# Tuning a nanobody against an actinomycete carrier domain

The starting design is a 119-residue nanobody modelled against a carrier domain-containing protein from Actinomycetes.

Target sequence: MASAPWNETFETALRRGLPGLPAGEALPADVPLDAYGLDSLALIGVVGALETAFGVGLTGRVTVPVRTLTARLLWRAVETARRADGDDGRAGGAGTPGPSPWALA

Starting nanobody: EVQLVESGGGLVQPGGSLTLSCAASGSGFSILGTAWYRQAPGKKRELVAGIDDRGRTKYMDSVKGRFTISRDNAKNSVYLQMNSLRAEDTAVYYCAAAVVQGGLINVYWGQGTLVTVSS

Folding the sequences together gives this model.
Amino acid sequence: MASAPWNETFETALRRGLPGLPAGEALPADVPLDAYGLDSLALIGVVGALETAFGVGLTGRVTVPVRTLTARLLWRAVETARRADGDDGRAGGAGTPGPSPWALA
Amino acid sequence: EVQLVESGGGLVQPGGSLTLSCAASGSGFSILGTAWYRQAPGKKRELVAGIDDRGRTKYMDSVKGRFTISRDNAKNSVYLQMNSLRAEDTAVYYCAAAVVQGGLINVYWGQGTLVTVSS
């Protein structure tokens, strides 16, 4: 199997929201996650876990077409948020959206 | 864009009750699901209760029978009725929602409301 484009921290958090993906199977990058049982409440939980694990705010930043959310797209949202949050230091960013409360935990 | 505002937190004695509200505002959106989370100082954030767009609910074990989540679609609001409160329920409570707007899915969080259960 090809290496995943994400790290183990991301995979651990996402798999908790995927009851239809067996623990021994690889997480494919480009399969819509609702095929693995991701529903709206599980999505909220996964996003929150990712915010905590990476110290990022994802509120309003997981912007994808309905029914096409994949692991690759979610990982890209995490990477984009890490650049936006980590680079500015928050000191001068009055106009920048603040991180969600989970990112500050 | 969509904003979530929590309200209803406060100080209450053990055995008391509080109702938390989560109001969603914005234009051109629909809500797929809403959840309440809480975080006490020094502890991990935890799911308290959730309700989806079909009205199905989930609760963490320690709150079953004491807390009830409900929804009022006309007001774009979700409520958490908390009864038989205990000191262990002290936390900041946050609502979160998965929404669709313009054919795109997203997740939003509120800023939190503090619940303190203390004698």

All structures and effects described here are computed predictions, and real binding may differ. Numbering is sequential along each chain, with no antibody scheme, and residues belong to the nanobody unless marked as the target's.

CDR3 runs along the target loop from Thr59 to Val66, while its Ala98 and Val107 rest on the target helix around Ile44. Framework residues Tyr37, Arg45 and Trp109 meet that helix and target Trp102. Each mutant is built on the template, the best design so far.

## 1. L32R+D52S

Compared with the template, L32R+D52S is predicted to preserve affinity. Position 32 hydrogen-bonds to target Ser40 through its backbone, which may explain why arginine can replace leucine. Ser52 stays peripheral, and a new salt bridge from Arg56 to target Asp39 brings no net benefit. The template stands.

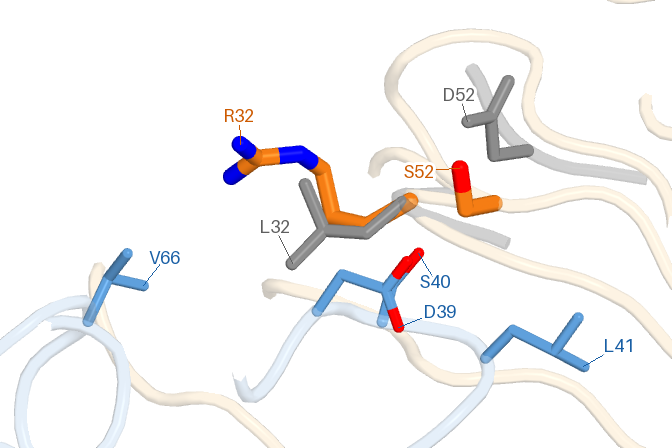
L32R+D52S, with old side chains in gray, new ones in orange, and target Asp39, Ser40, Leu41 and Val66 in blue. Each close-up shows one of several predicted models, with close polar atoms joined by dashes; the description keeps to bonds found in a majority of the models.

## 2. A96D+N106Q

A96D+N106Q is modelled as strongly affinity-lowering and is set aside. Asn106 hydrogen-bonds to target Thr63 and the target backbone from Gly60 to Val62, whereas the longer glutamine only grazes this loop. Asp96 presses a charge against hydrophobic target Ile44 and Trp102. Either change could be costly.

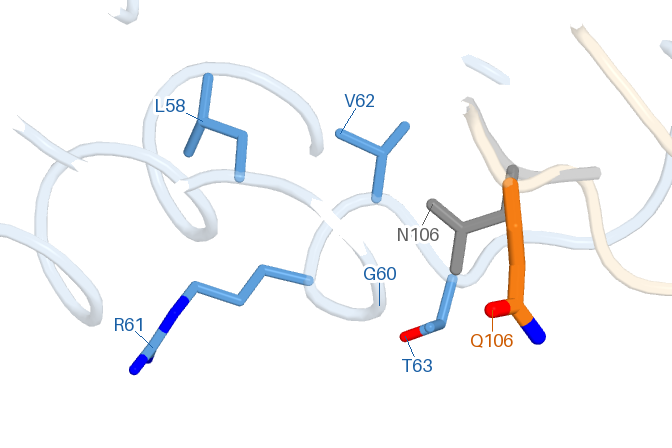
N106Q beside target Gly60, Arg61, Val62 and Thr63.

## 3. L32F+T34I+Y108T

The L32F+T34I+Y108T mutant shows essentially unchanged predicted binding. Phe32 keeps the backbone bond to target Ser40 and adds packing there, Ile34 remains marginal, and Thr108 gives up the tyrosine's contact with target Gly60. Small gains and losses may cancel, and the template is retained.

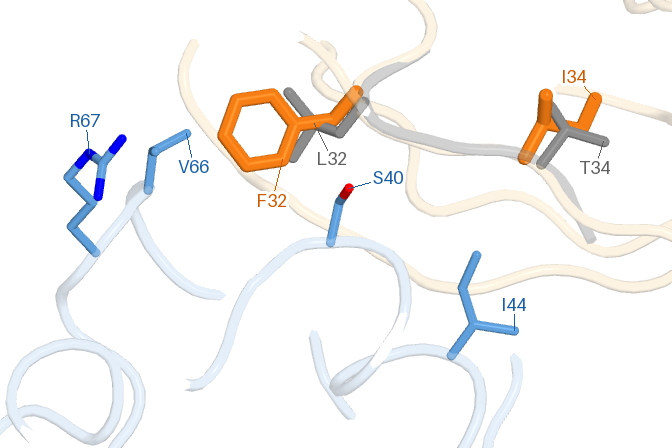
L32F+T34I with target Ser40, Ile44, Val66 and Arg67.

## 4. L104W+N106M

L104W+N106M is predicted to reduce affinity and is not kept. Met106 still touches target Gly60 but lacks the amide that bonded to the loop. As with glutamine, this suggests that asparagine's short, polar side chain suits the site. Trp104, though larger than leucine, loses contact with target Pro65.

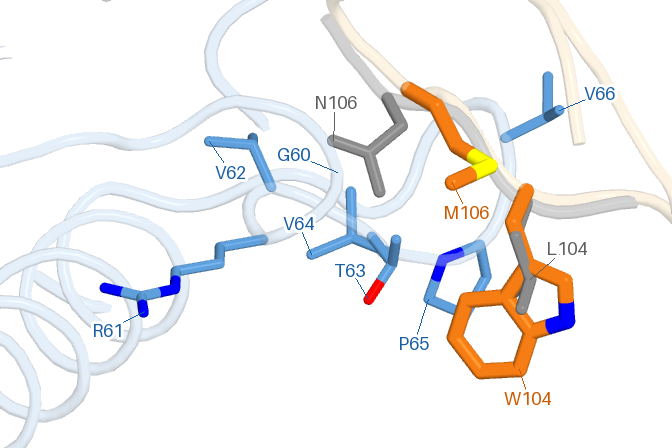
L104W+N106M along the target loop from Gly60 to Val66.

## 5. I51L+V107N

I51L+V107N is computed to be strongly affinity-lowering and is discarded. In the template, Val107 sits against target Leu43, Ile44 and Val47, while Ile51 only brushes target Leu41. The mutant cannot be placed reliably, but a polar amide is plausibly a poor partner for valine's hydrophobic patch.

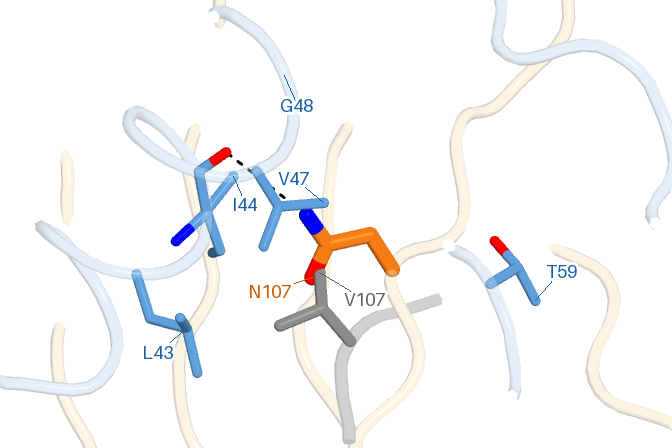
V107N with target Leu43, Ile44 and Val47.

## 6. R54G+I105A

The R54G+I105A mutant shows about the same predicted binding, leaving the template in place. Position 54 has no lasting target contact in either form. Ala105 keeps the backbone hydrogen bond to target Val64 and trades packing on target Leu43 and Val64 for Val66, so isoleucine's bulk appears dispensable.

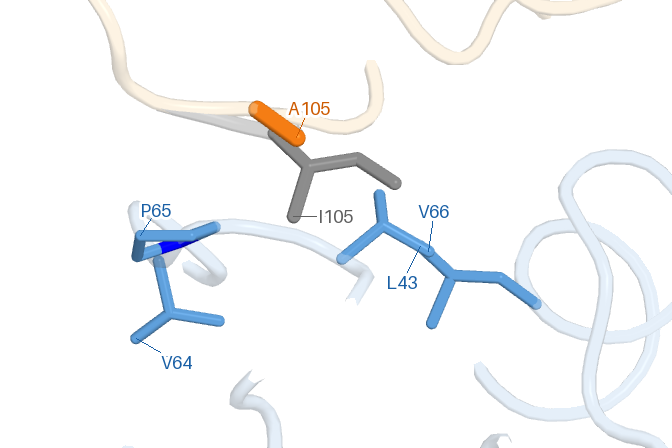
I105A near target Leu43, Val64, Pro65 and Val66.

## 7. I51P+A98Y

I51P+A98Y is expected to reduce affinity sharply and is dropped. No dependable binding arrangement emerges. Ala98 already lies against target Ser40 and Ile44, so a tyrosine ring may not fit, while Pro51 could distort the strand leading into CDR2.

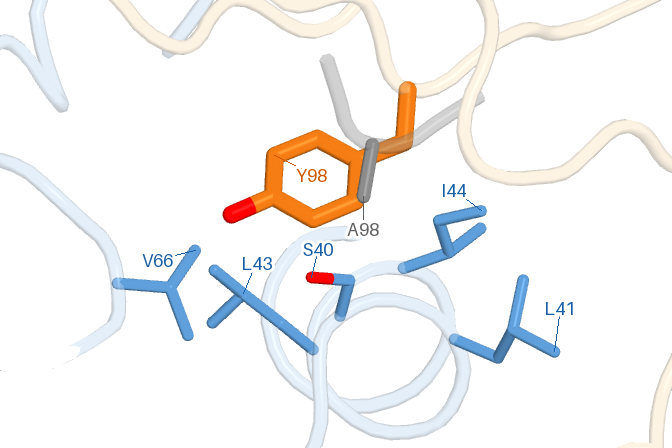
A98Y with target Ser40, Leu41, Leu43 and Ile44.

## 8. L32D+K58S

L32D+K58S is modelled as affinity-enhancing and becomes the template. Asp32 loses the backbone bond to target Ser40, and Ser58 loses lysine's salt bridge to target Asp39. In exchange, the Gly33 backbone bonds to target Ser40, Asp53 packs against it, and Asp52 meets target Leu41. The gain may come from these neighbors settling, since the substituted residues' own contacts do not explain it.

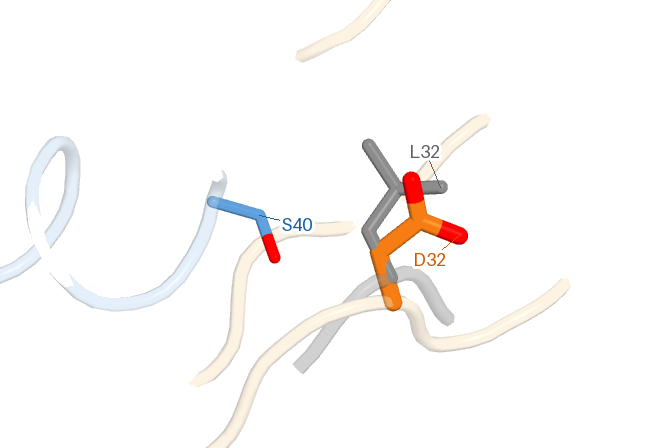
L32D beside target Ser40.

## 9. G33A+A98L+L104E

The G33A+A98L+L104E mutant shows much poorer predicted binding and is rejected. Ala33 loses the backbone bond to target Ser40, and charged Glu104 gives up leucine's hydrophobic contacts with target Val64 and Pro65. Leu98 additionally reaches target Leu43, but Arg45 parts from target Gly48. Extra bulk against the helix may disturb how the nanobody sits.

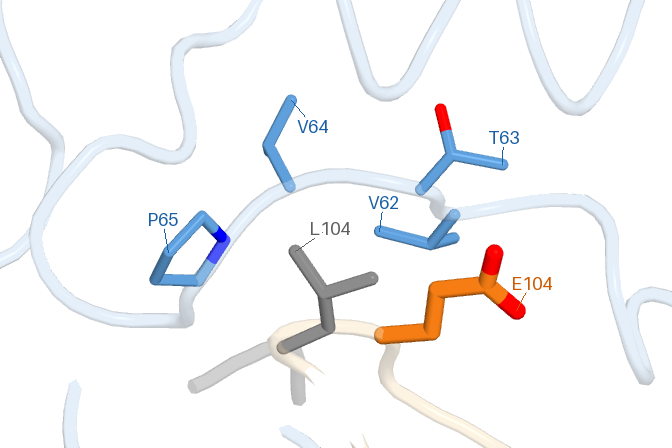
L104E with target Val62, Thr63, Val64 and Pro65.

## 10. A98Y+G103M

A98Y+G103M is predicted to reduce affinity greatly, so the template stays. Gly103 pairs its backbone with that of target Val66, which methionine might hinder, although the mutant's placement is uncertain. Tyrosine again replaces Ala98, consistent with crowding at target Ser40 and Ile44.

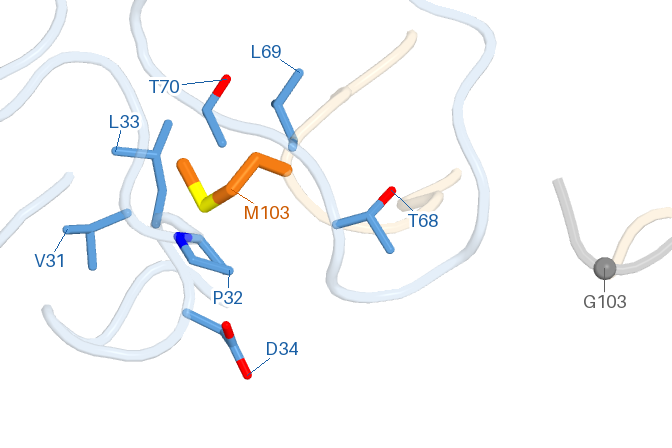
G103M, superimposed on the template's pose, with target Val31 to Asp34 and Thr68 to Thr70.

## 11. D53E+V107E

D53E+V107E is computed to be strongly affinity-lowering and is not adopted. Its contacts cannot be assigned with confidence. Burying glutamate where Val107 meets target Leu43, Ile44 and Val47 would probably be costly, and lengthening Asp53 may break its hydrogen bonds to target Ser40.

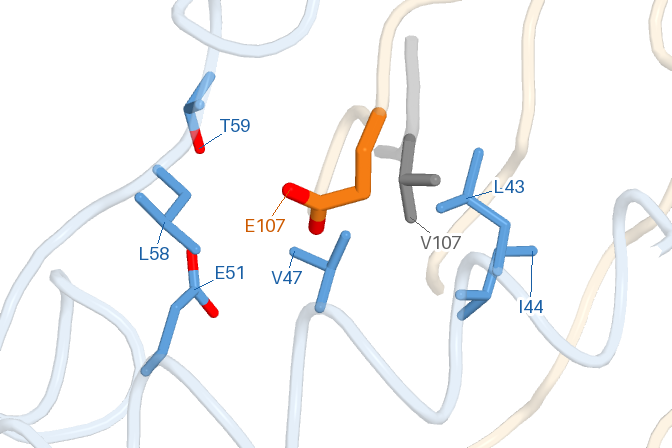
V107E with target Leu43, Ile44, Val47 and Glu51.

## 12. V99T+I105P

The V99T+I105P mutant shows better predicted binding, and both substitutions join the template. Proline has no backbone NH, and the hydrogen bond to target Val64 disappears. Where isoleucine touched target Leu43 and Val66, however, the ring nestles against target Val62, Pro65 and Val66, and it may stiffen CDR3. An unfavorable approach of Asp52 to like-charged target Asp39 also vanishes. Position 99 makes no steady contact before or after, though an indirect contribution remains possible.

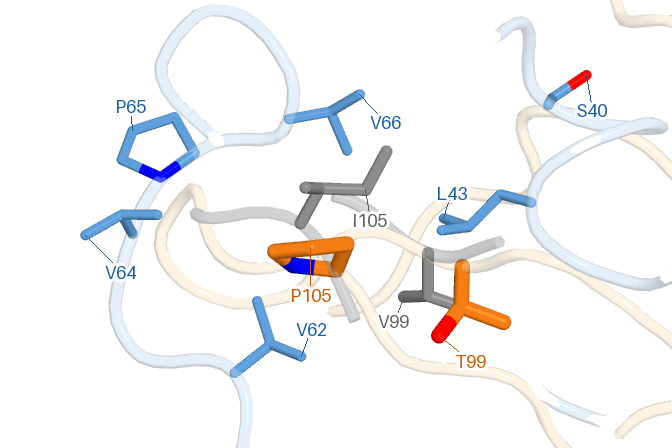
V99T+I105P with target Ser40, Leu43, Val62, Val64, Pro65 and Val66.

## 13. G33Y+I51V

G33Y+I51V is expected to reduce affinity severely and is set aside. Gly33 lies at the edge of contact with target Ser40, Leu41 and Ile44, perhaps too close to admit an aromatic ring. With no trustworthy model of the complex, a role for shortening Ile51 remains open too.

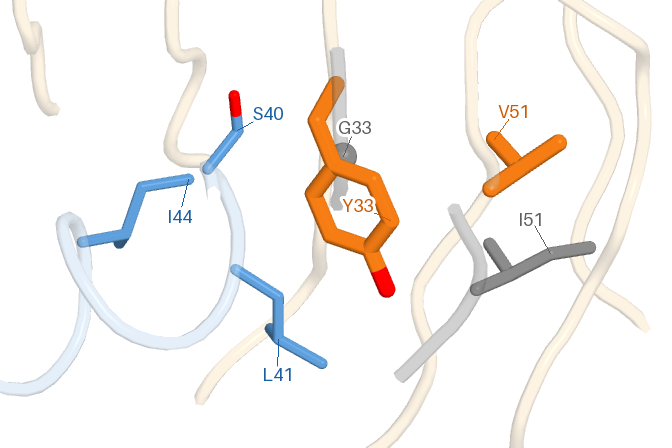
G33Y+I51V with target Ser40, Leu41 and Ile44.

## 14. D32L+S58K+G102R

D32L+S58K+G102R is modelled as affinity-enhancing and becomes the template. Positions 32 and 58 return to their starting residues: Leu32 keeps the backbone bond to target Ser40, while Lys58 skims target Leu41 without regaining its salt bridge. Arg102, like the glycine before it, has no stable target contact. The contacts do not explain the gain, and the best choice at 32 and 58 may depend on the surrounding sequence.

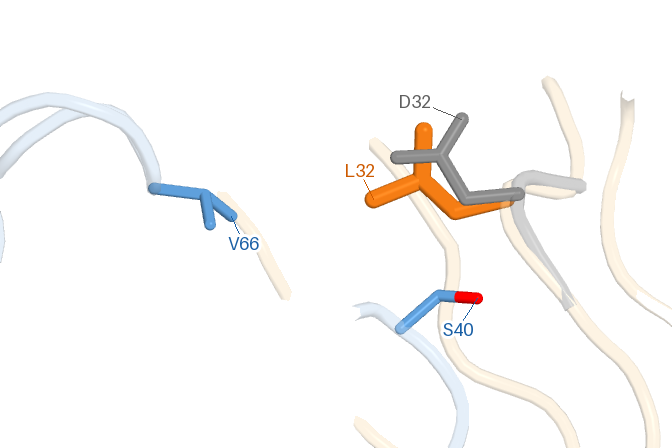
D32L near target Ser40 and Val66.

## 15. A97Y+V107M

The A97Y+V107M mutant shows far poorer predicted binding and is discarded. Its position on the target is unresolved. Methionine is hydrophobic but may be too long for valine's place against target Leu43, Ile44 and Val47. Tyr97 adds considerable bulk where alanine only grazed target Ile44.

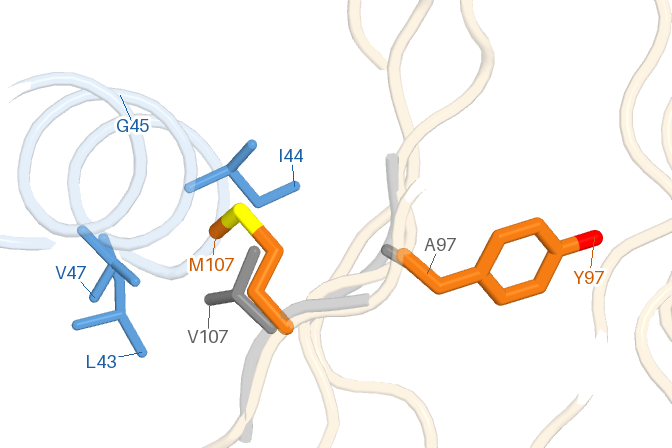
A97Y+V107M, superimposed on the template's pose, with target Leu43, Ile44, Gly45 and Val47.

## 16. G50E+A98V+V107L

G50E+A98V+V107L is predicted to reduce affinity sharply and is not kept. Glu50 brings a charge against target Leu41, Val98 loses target Ser40, and Leu107 leaves target Leu43 and Ile44 to lie against Val47 and Trp102. The nanobody shifts, separating Trp109 from target Ile44 and Arg45 from target Thr52. Together, the larger side chains seem to displace it.

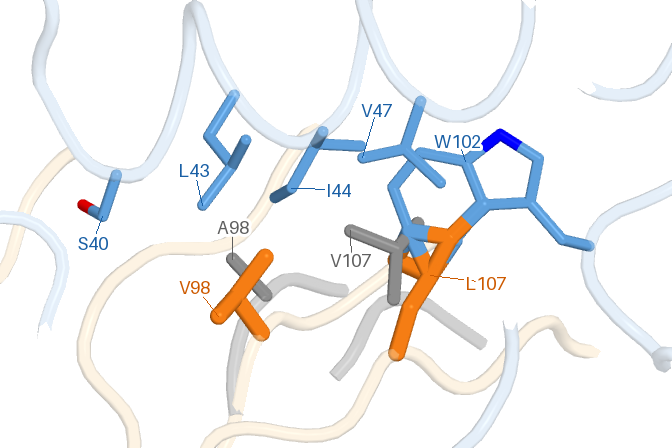
A98V+V107L with target Ser40, Leu43, Ile44, Val47 and Trp102.

## The resulting design

Mutant 14 is the best overall, with far better predicted binding than the starting design. Its net substitutions are V99T+G102R+I105P.

Final sequence: EVQLVESGGGLVQPGGSLTLSCAASGSGFSILGTAWYRQAPGKKRELVAGIDDRGRTKYMDSVKGRFTISRDNAKNSVYLQMNSLRAEDTAVYYCAAATVQRGLPNVYWGQGTLVTVSS

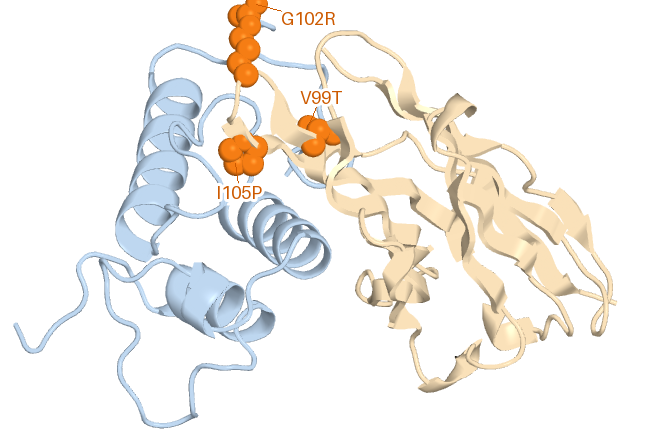
The final complex, with the target in pale blue, the nanobody in pale orange and the side chains of V99T+G102R+I105P as orange spheres.

The predictions favor compact hydrophobic residues against the target helix: alanine at 98 for target Ser40 and Ile44, and valine at 107 for target Leu43, Ile44 and Val47. Aromatic Tyr37 and Trp109 also cover target Ile44, while Gln39, Arg45 and Trp109 meet target Trp102. Along the target loop, they favor leucine at 104, proline at 105 and asparagine at 106, which hydrogen-bonds to the backbone of target Gly60. Position 32 acts mainly through its backbone and accepts varied side chains.

Because every mutant combines substitutions, individual roles remain inferences. Even so, the predictions consistently disfavor designs that enlarge Gly33 or Ala98, replace Asn106, or put a polar, charged or longer side chain at 107.